# Mutating a minibinder against a Leptospira HTH domain protein

The binder covers a largely hydrophobic surface on an HTH domain protein from Leptospira interrogans. This surface runs from the charged start of the target's first helix, across a patch rich in leucine and isoleucine, to a stretch near the C-terminus.

Target sequence: MRADRLLSILLQLQAKGRISSRDLAKKLEVSERTIHRDMEALSASGIPVFAERGSKGGWELSEGYRTNLTGMKKEEIFSMILTSSTRIASDLGRKKI

Starting binder, 87 residues: HILRPLYTLGKAFYAILELAEDDPEDVEFIKKNIKYFHEILKILGIDTSKVDKILEELEKSTDIKETFRIAIEFMEKFIDIIEKAMQ

Backbone model:
């Protein structure tokens, strides 16, 4: 269970709202079983990830938790974290509109 | 205000550090992210004296178990600092 993968899952859920295990597994180059295990671990640690029922299952953060994360624009978060990777900050800035 | 999102992100990163397995490939990822949390405090004009020594210890660490332990200590202090600044 990798720390960088767990953070990537959190940021994907924050950005996209709802993402399937299949889409996450493809993006992160792991199995769907690995994604399910990661989600169970995140949930057990108090990060409120939930599986939605329906014709297209998916994962999402609770609305209140996601709202706390999105109280800042993505550009502001990455601008403040400021990385040697200016590519990430540039990408977020370009998605402004 | 920007302190609430930082508090939430800080708690999330703390939880991720406690969940993660000891993988030596995460040493640089951890150091990079802790340095960012430290720089955020400086940009916000918040006193970093409680975490300056902890950052120095982290930068010298090379063992993954030691790196995780020091990073967790840093994030505990970071969360406390942000929480108090939110008052």
């Amino acid at each position: 269970m990798r720390a960088d993968r767990l953070l990537s899952i959190l940021l994907q859920l924050q950005a996209k709202g709802r993402i399937s295990s299949r889409d996450l597994a493809k993006k992160l180059e792991v199995s769907e079983r690995t994604i399910h295990r990661d989600m169970e671990a995140l949930s057990a640690s108090g990060i409120p990830v939930f599986a939605e029922r329906g014709s297209k299952g998916g994962w999402e953060l609770s609305e209140g938790y996601r709202t706390n994360l999105t109280g800042m624009k993505k550009e502001e978060i990455f601008s403040m974290i400021l990385t040697s990777s200016t590519r990430i900050a540039s990408d977020l800035g370009r998605k402004k509109i | 205000h920007i302190l609430r999102p930082l508090y939430t992100l800080g708690k999330a990163f703390y939880a991720i550090l406690e969940l993660a397995e000891d993988d030596p490939e995460d040493v640089e990822f951890i150091k990079k992210n802790i340095k960012y949390f430290h720089e955020i405090l400086k940009i916000l004009g918040i006193d970093t004296s409680k975490v300056d020594k902890i950052l120095e210890e982290l930068e010298k660490s090379t063992d993954i178990k030691e790196t995780f332990r020091i990073a967790i200590e840093f994030m505990e202090k970071f969360i406390d600092i942000i929480e108090k600044a939110m008052q």

The binder's first helix lies along the target from Met72 to Ala3. An acidic loop follows, facing target Arg2, and the second helix meets target Leu7, Met80, Ile81 and Thr83.

All structures and effects here are computed, so a prediction rather than an assay decides each outcome. Each variant is built on and compared with the parent sequence, the best design up to that point. Mutations always refer to binder residues.

## 1. Ile40Ala

Once Ile40Ala is introduced, the predicted interaction strengthens. Ile40, in the second helix, rests against target Met80, whereas alanine makes no lasting contact, and binder Ala15 also loosens from target Ile47. Lost contacts do not explain a gain, but the variant becomes the parent sequence.

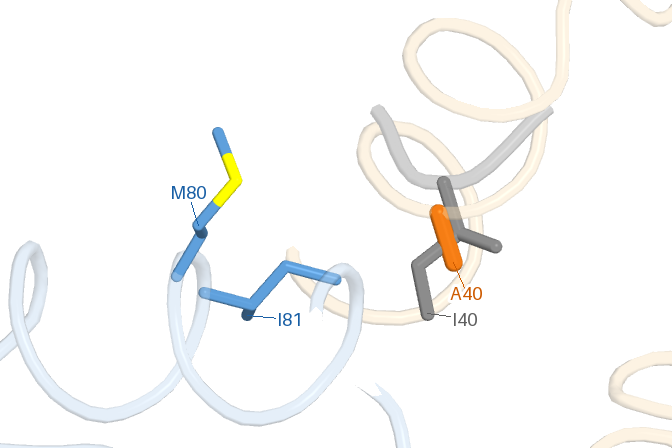
Ile40Ala near target Met80 and Ile81, with the old side chain gray, the new one orange and target residues blue. These views use one predicted model apiece and draw its polar contacts as dashes; the discussion ignores those that don't recur across predictions.

## 2. Glu21Ser, Tyr36Phe and Ile43Val

Carrying Glu21Ser, Tyr36Phe and Ile43Val, the binder is severely impaired in predicted binding and cannot be placed reliably. In the parent sequence, Glu21 hydrogen-bonds to target Met1, Tyr36 leans on target Phe78 and Ile81, and Ile43 also meets that isoleucine. Each mutation trims a contacting side chain, and none can be singled out.

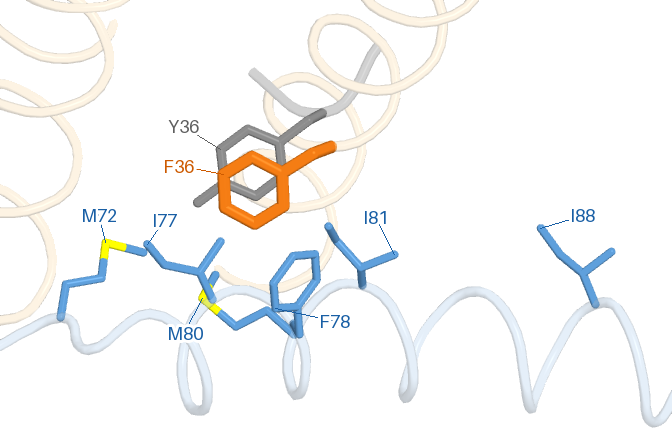
Tyr36Phe near target Phe78, Met80 and Ile81.

## 3. Leu9Val

With Leu9Val, the binder is expected to grip far more loosely, and no dependable binding mode emerges. Leu9 extends from the first helix to target Leu69. Valine is shorter and less suited to a helix, so it probably fills this space poorly.

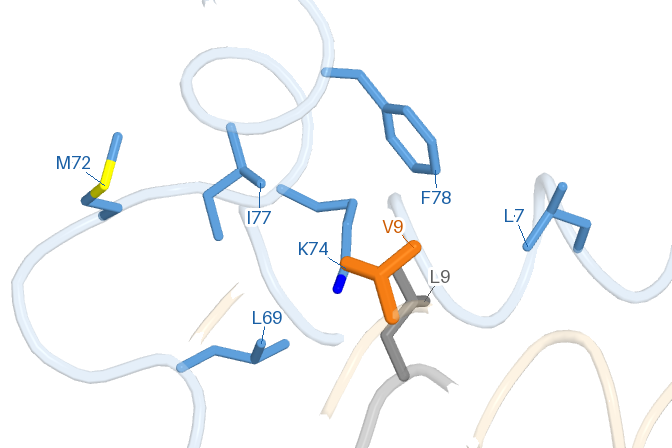
Leu9Val near target Leu69, Met72 and Phe78.

## 4. Ile16Phe

Once Ile16Phe is introduced, the modelled interaction weakens sharply and the binder's position becomes uncertain. Ile16, in the first helix, nests among target Ala3, Leu6 and Leu7. An aromatic ring is likely too bulky for that niche.

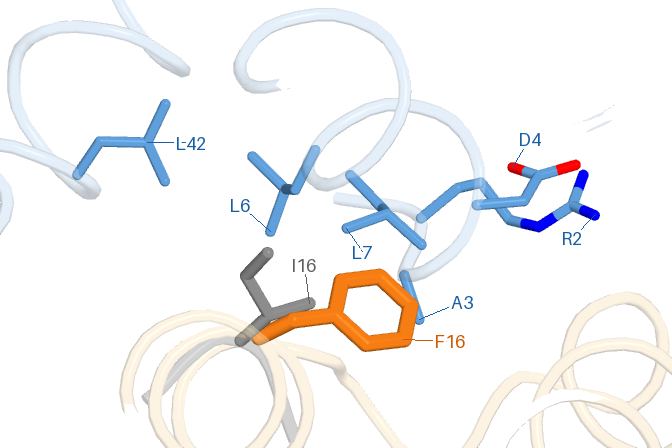
Ile16Phe overlaid on the earlier pose, near target Ala3, Leu6 and Leu7.

## 5. Pro5His, Phe29Tyr and Lys32Asp

Carrying Pro5His, Phe29Tyr and Lys32Asp, the binder is predicted to bind much worse, with no trustworthy orientation. Pro5 sits against target Gly71 and Met72, Phe29 covers target Ala3, Asp4 and Leu7, and Lys32 has no stable partner in this parent sequence. Added polarity at either packing position could be responsible, as could the charge reversal.

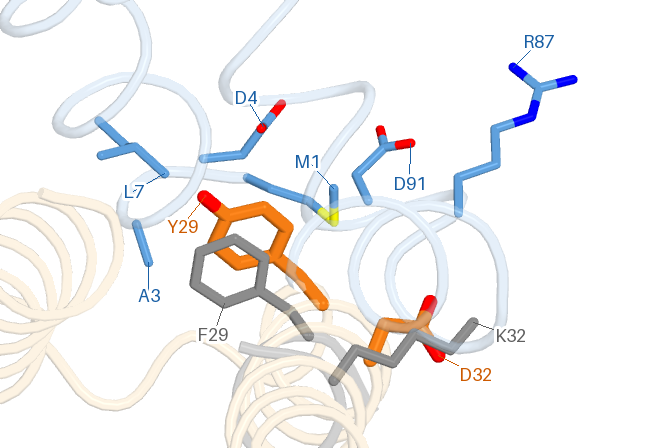
Phe29Tyr and Lys32Asp near target Ala3, Asp4, Leu7 and Arg87.

## 6. Glu25Tyr

Once Glu25Tyr is made, the computed grip is far looser and the binder has no well-defined seat. Glu25, in the acidic loop, forms a salt bridge with target Arg2. Tyrosine cannot supply that negative charge, which plausibly accounts for the loss.

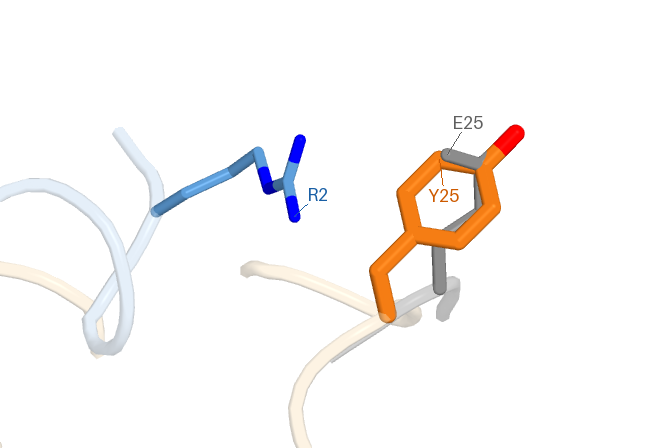
Glu25Tyr beside target Arg2.

## 7. His1Arg, Ala20Ile and Phe29His

With His1Arg, Ala20Ile and Phe29His, the predicted interaction weakens greatly and the arrangement is unresolved. His1 has no regular partner, while Ala20 and Phe29 both lie against target Ala3. Isoleucine may crowd that spot and histidine may be too polar, but the effects cannot be separated.

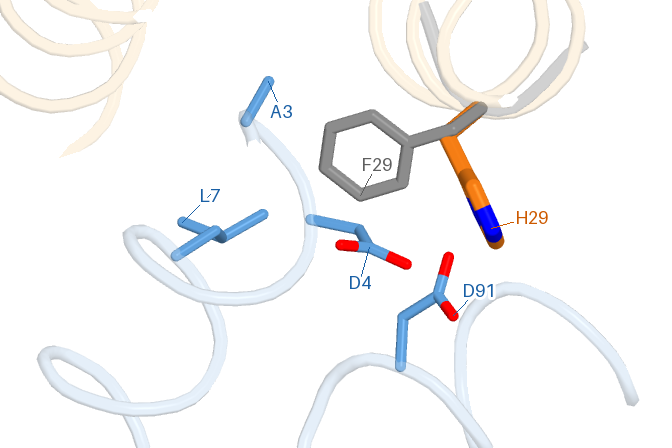
Phe29His overlaid on the earlier pose, near target Ala3, Asp4 and Leu7.

## 8. Ala15Lys

Carrying Ala15Lys, the binder is badly impaired in modelled binding and docks without confidence. Ala15, in the first helix, only grazes target Ser45 and Ile47. Lysine presumably brings a long, charged side chain to a patch with nothing to compensate it.

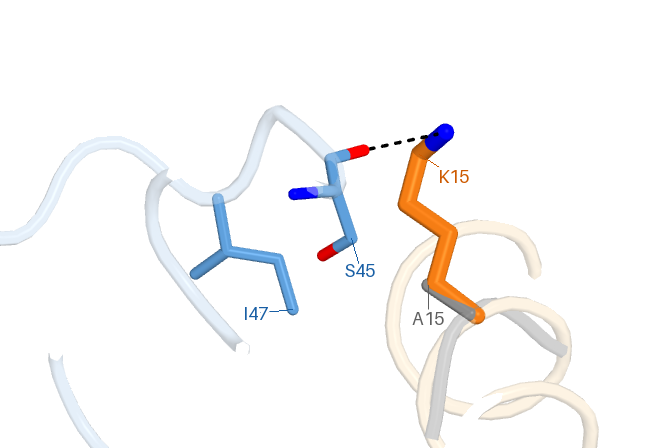
Ala15Lys near target Ser45 and Ile47.

## 9. Phe29Arg

Once Phe29Arg is made, the expected grip is much looser, with no credible placement. Arginine might in principle pair with target Asp4, but the ring's hydrophobic cover over target Ala3 and Leu7 appears to matter more. Both earlier variants with a more polar residue here fit that reading.

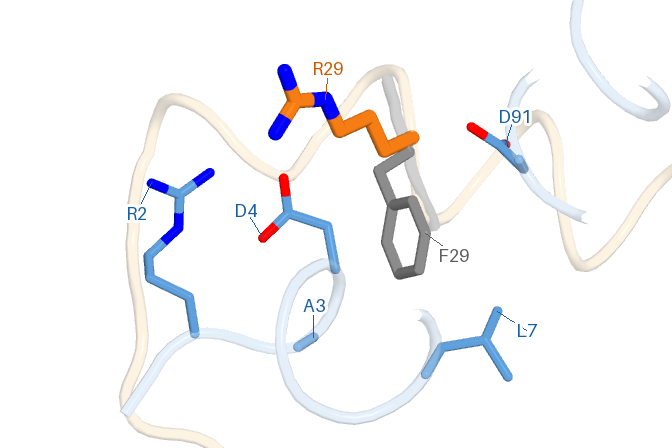
Phe29Arg overlaid on the earlier pose, near target Ala3, Asp4 and Leu7.

## 10. Ala12Ile

Introducing Ala12Ile weakens the predicted interaction drastically and leaves the docking in doubt. Ala12, midway along the first helix, brushes target Leu10, Ile47 and Tyr65. Although those neighbours suit a hydrophobic residue, there seems to be no room for a branched one.

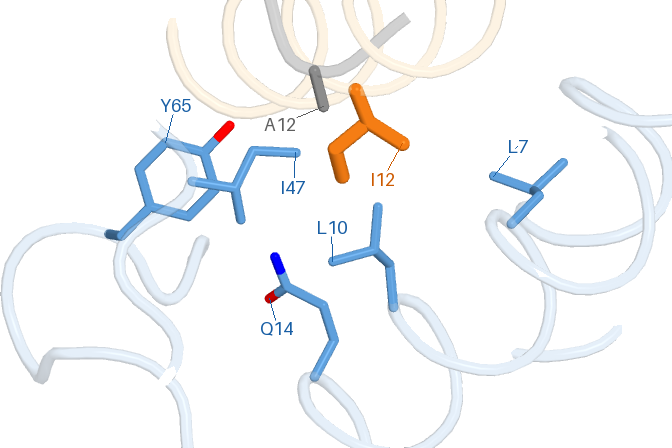
Ala12Ile near target Leu10, Ile47 and Tyr65.

## 11. Lys32Arg

Carrying Lys32Arg, the binder is far poorer in computed binding and lacks a reliable position. Lys32, in the second helix, has no persistent target contact and the charge is conserved, so the contacts offer no explanation.

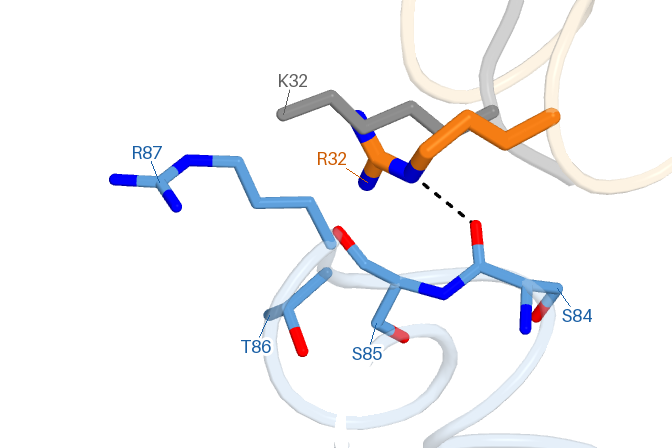
Lys32Arg near target Ser84, Ser85, Thr86 and Arg87.

## 12. Tyr36Lys

Once Tyr36Lys is made, the binder is expected to grip more tightly. Tyrosine's packing on target Phe78 and Ile81 gives way to glancing contacts with target Ser79, Met80 and Thr83, while binder Ile2 picks up target Ile77. A flexible, polar side chain may suit this stretch better, and the mutation is kept.

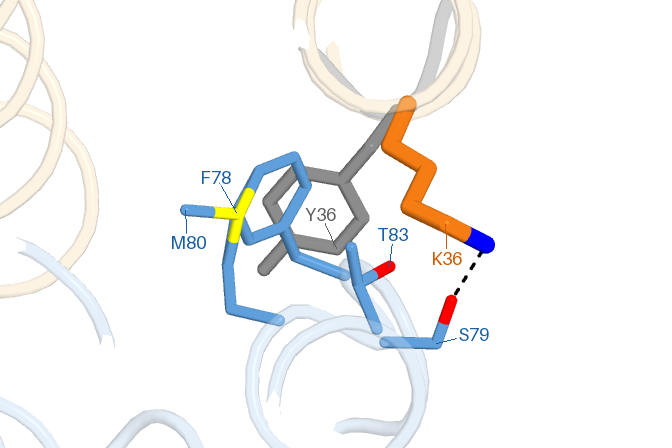
Tyr36Lys, with the old binder overlaid on the new pose, near target Phe78, Ser79, Met80 and Thr83.

## 13. Ala15Ile

With Ala15Ile introduced, the modelled interaction strengthens. Isoleucine settles against target Ser45 and Ile47, which alanine scarcely reached. Elsewhere, binder Asp26 gains contact with target Ala3 and binder Ile2 leaves target Ile77. Given the lysine result, this position seems to want added bulk that is hydrophobic. The variant becomes the parent sequence.

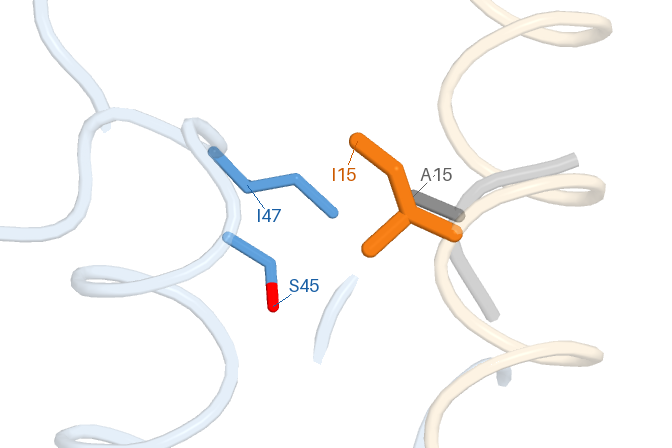
Ala15Ile near target Ser45 and Ile47.

## 14. Thr8Trp

Carrying Thr8Trp, the binder is strongly impaired in predicted binding and no convincing complex forms. Thr8, in the first helix, fits against target Tyr65, Asn68 and Leu69. The large indole probably forces the surfaces apart.

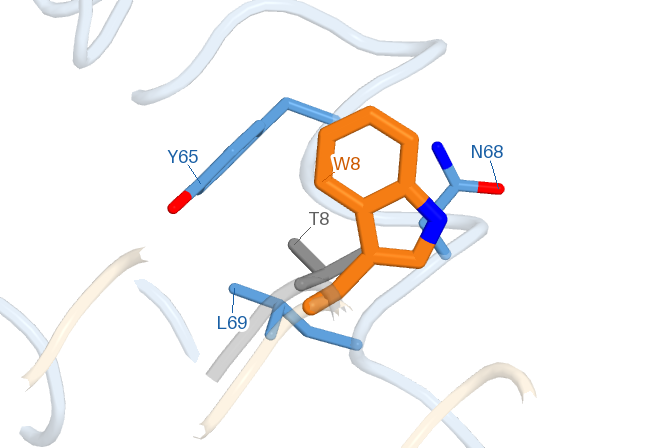
Thr8Trp near target Tyr65, Asn68 and Leu69.

## 15. His1Ser

Once His1Ser is made, the binder is expected to grip about as tightly as before. Neither side chain engages the target consistently from this terminal position, though binder Asp26 slips off target Ala3. The parent sequence stands.

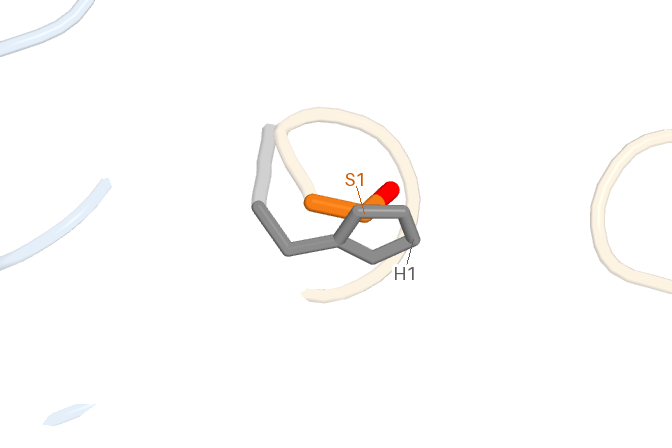
His1Ser, with no target residue close enough to draw.

## 16. Leu9Val

When Leu9Val is introduced into the current parent sequence, the predicted interaction weakens steeply. Leucine here contacts target Leu69, Ile81 and Leu82, while valine keeps Leu82 and picks up Phe78. Binder Arg4 and Asp26 also lose their packing on target Asn68 and Ala3, respectively. The loss in both backgrounds suggests that leucine's reach matters.

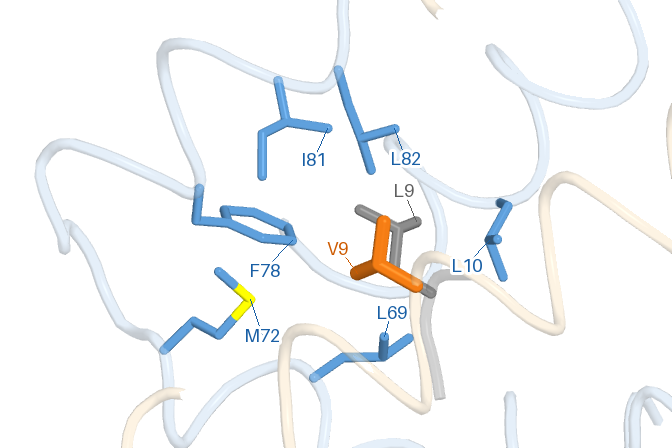
Leu9Val near target Leu69, Phe78, Ile81 and Leu82.

## 17. His1Ser, Arg4Met and Lys32Arg

Carrying His1Ser, Arg4Met and Lys32Arg, the binder is improved in predicted binding, and all three are kept. Ser1 now skims target Met72, and Met4 lies against target Asn68 as arginine did. Arg32 hydrogen-bonds to target Thr83, which lysine only brushed, while binder Asp26 stops packing on target Ala3.

No one mutation can take the credit. His1Ser alone was neutral, and Lys32Arg alone was very damaging in an earlier parent sequence, so context evidently matters.

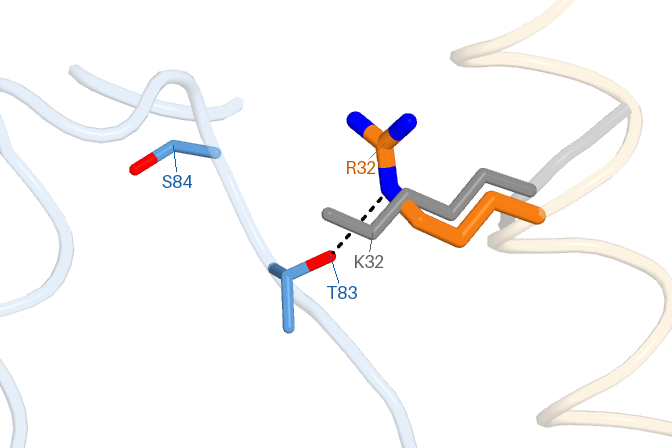
Lys32Arg near target Thr83 and Ser84.

## 18. Glu21Gln

Once Glu21Gln is made, the binder is expected to grip more tightly, and the mutation is retained. Glu21, at the end of the first helix, hydrogen-bonds to the backbone of target Met1, whereas glutamine has no steady partner.

The surroundings rearrange: binder Leu19 gains a backbone hydrogen bond to target Arg2, binder Ala20 packs against that arginine, and binder Glu25 meets target Met1. Binder Asp26 gives up its bonds to target Arg2 and Ala3, and binder Phe37 leaves target Ile81. The gain may come from this reseating more than from glutamine itself.

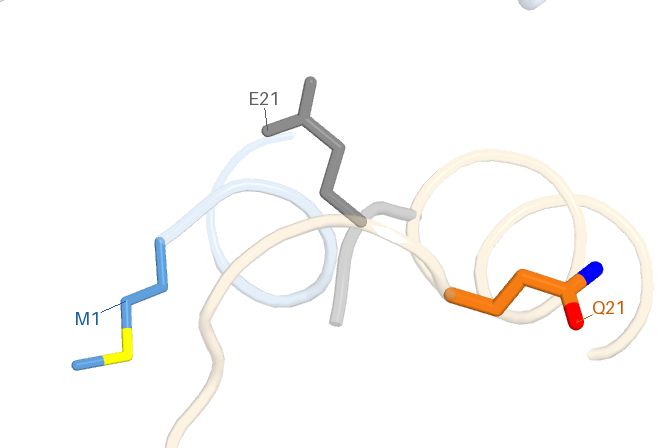
Glu21Gln near target Met1.

## What this target wants from a binder

The best design carries His1Ser, Arg4Met, Ala15Ile, Glu21Gln, Lys32Arg, Tyr36Lys and Ile40Ala. It is predicted to bind far better than the starting binder, with a confidently modelled interface.

Final binder: SILMPLYTLGKAFYIILELAQDDPEDVEFIKRNIKKFHEALKILGIDTSKVDKILEELEKSTDIKETFRIAIEFMEKFIDIIEKAMQ

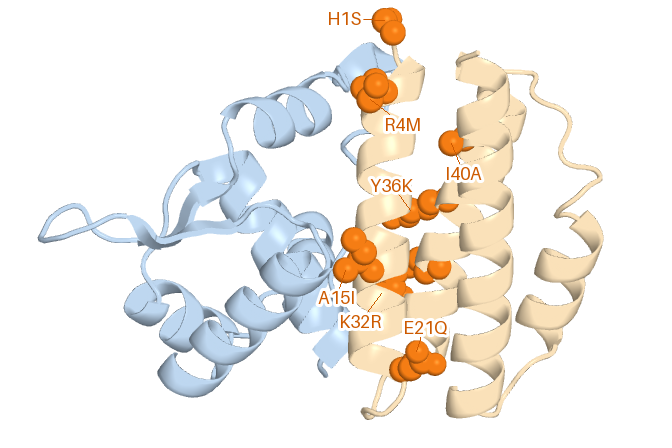
The final complex, with the target pale blue, the binder pale orange and side chains that differ from the start as orange spheres.

The predictions favor a closely fitted, mostly hydrophobic first helix on the binder. Leu9 reaches target Leu69 and Leu82, Ile15 covers target Ser45 and Ile47, and Ile16 sits among target Ala3, Leu6 and Leu7. Binder positions 8 and 12 do best kept small, and position 29 in the second helix as phenylalanine.

Around this core, they favor an acidic loop at the target's N-terminus. In the final model, binder Asp23 pairs with target Arg2, and binder Glu25 hydrogen-bonds to the backbone of target Ala3 and Asp4. Near target Ile81 and Thr83, polar side chains fit well, with binder Asn33 and Lys36 supplying hydrogen bonds. Alanine is preferred to isoleucine at binder position 40, and glutamine to glutamate at 21.

The predictions argue against extra bulk at binder positions 8, 12 and 16, a shorter side chain at 9, positive charge at 15 or 29, and an aromatic in place of the acid at 25. Arginine at 32 is favored only in combination with other mutations.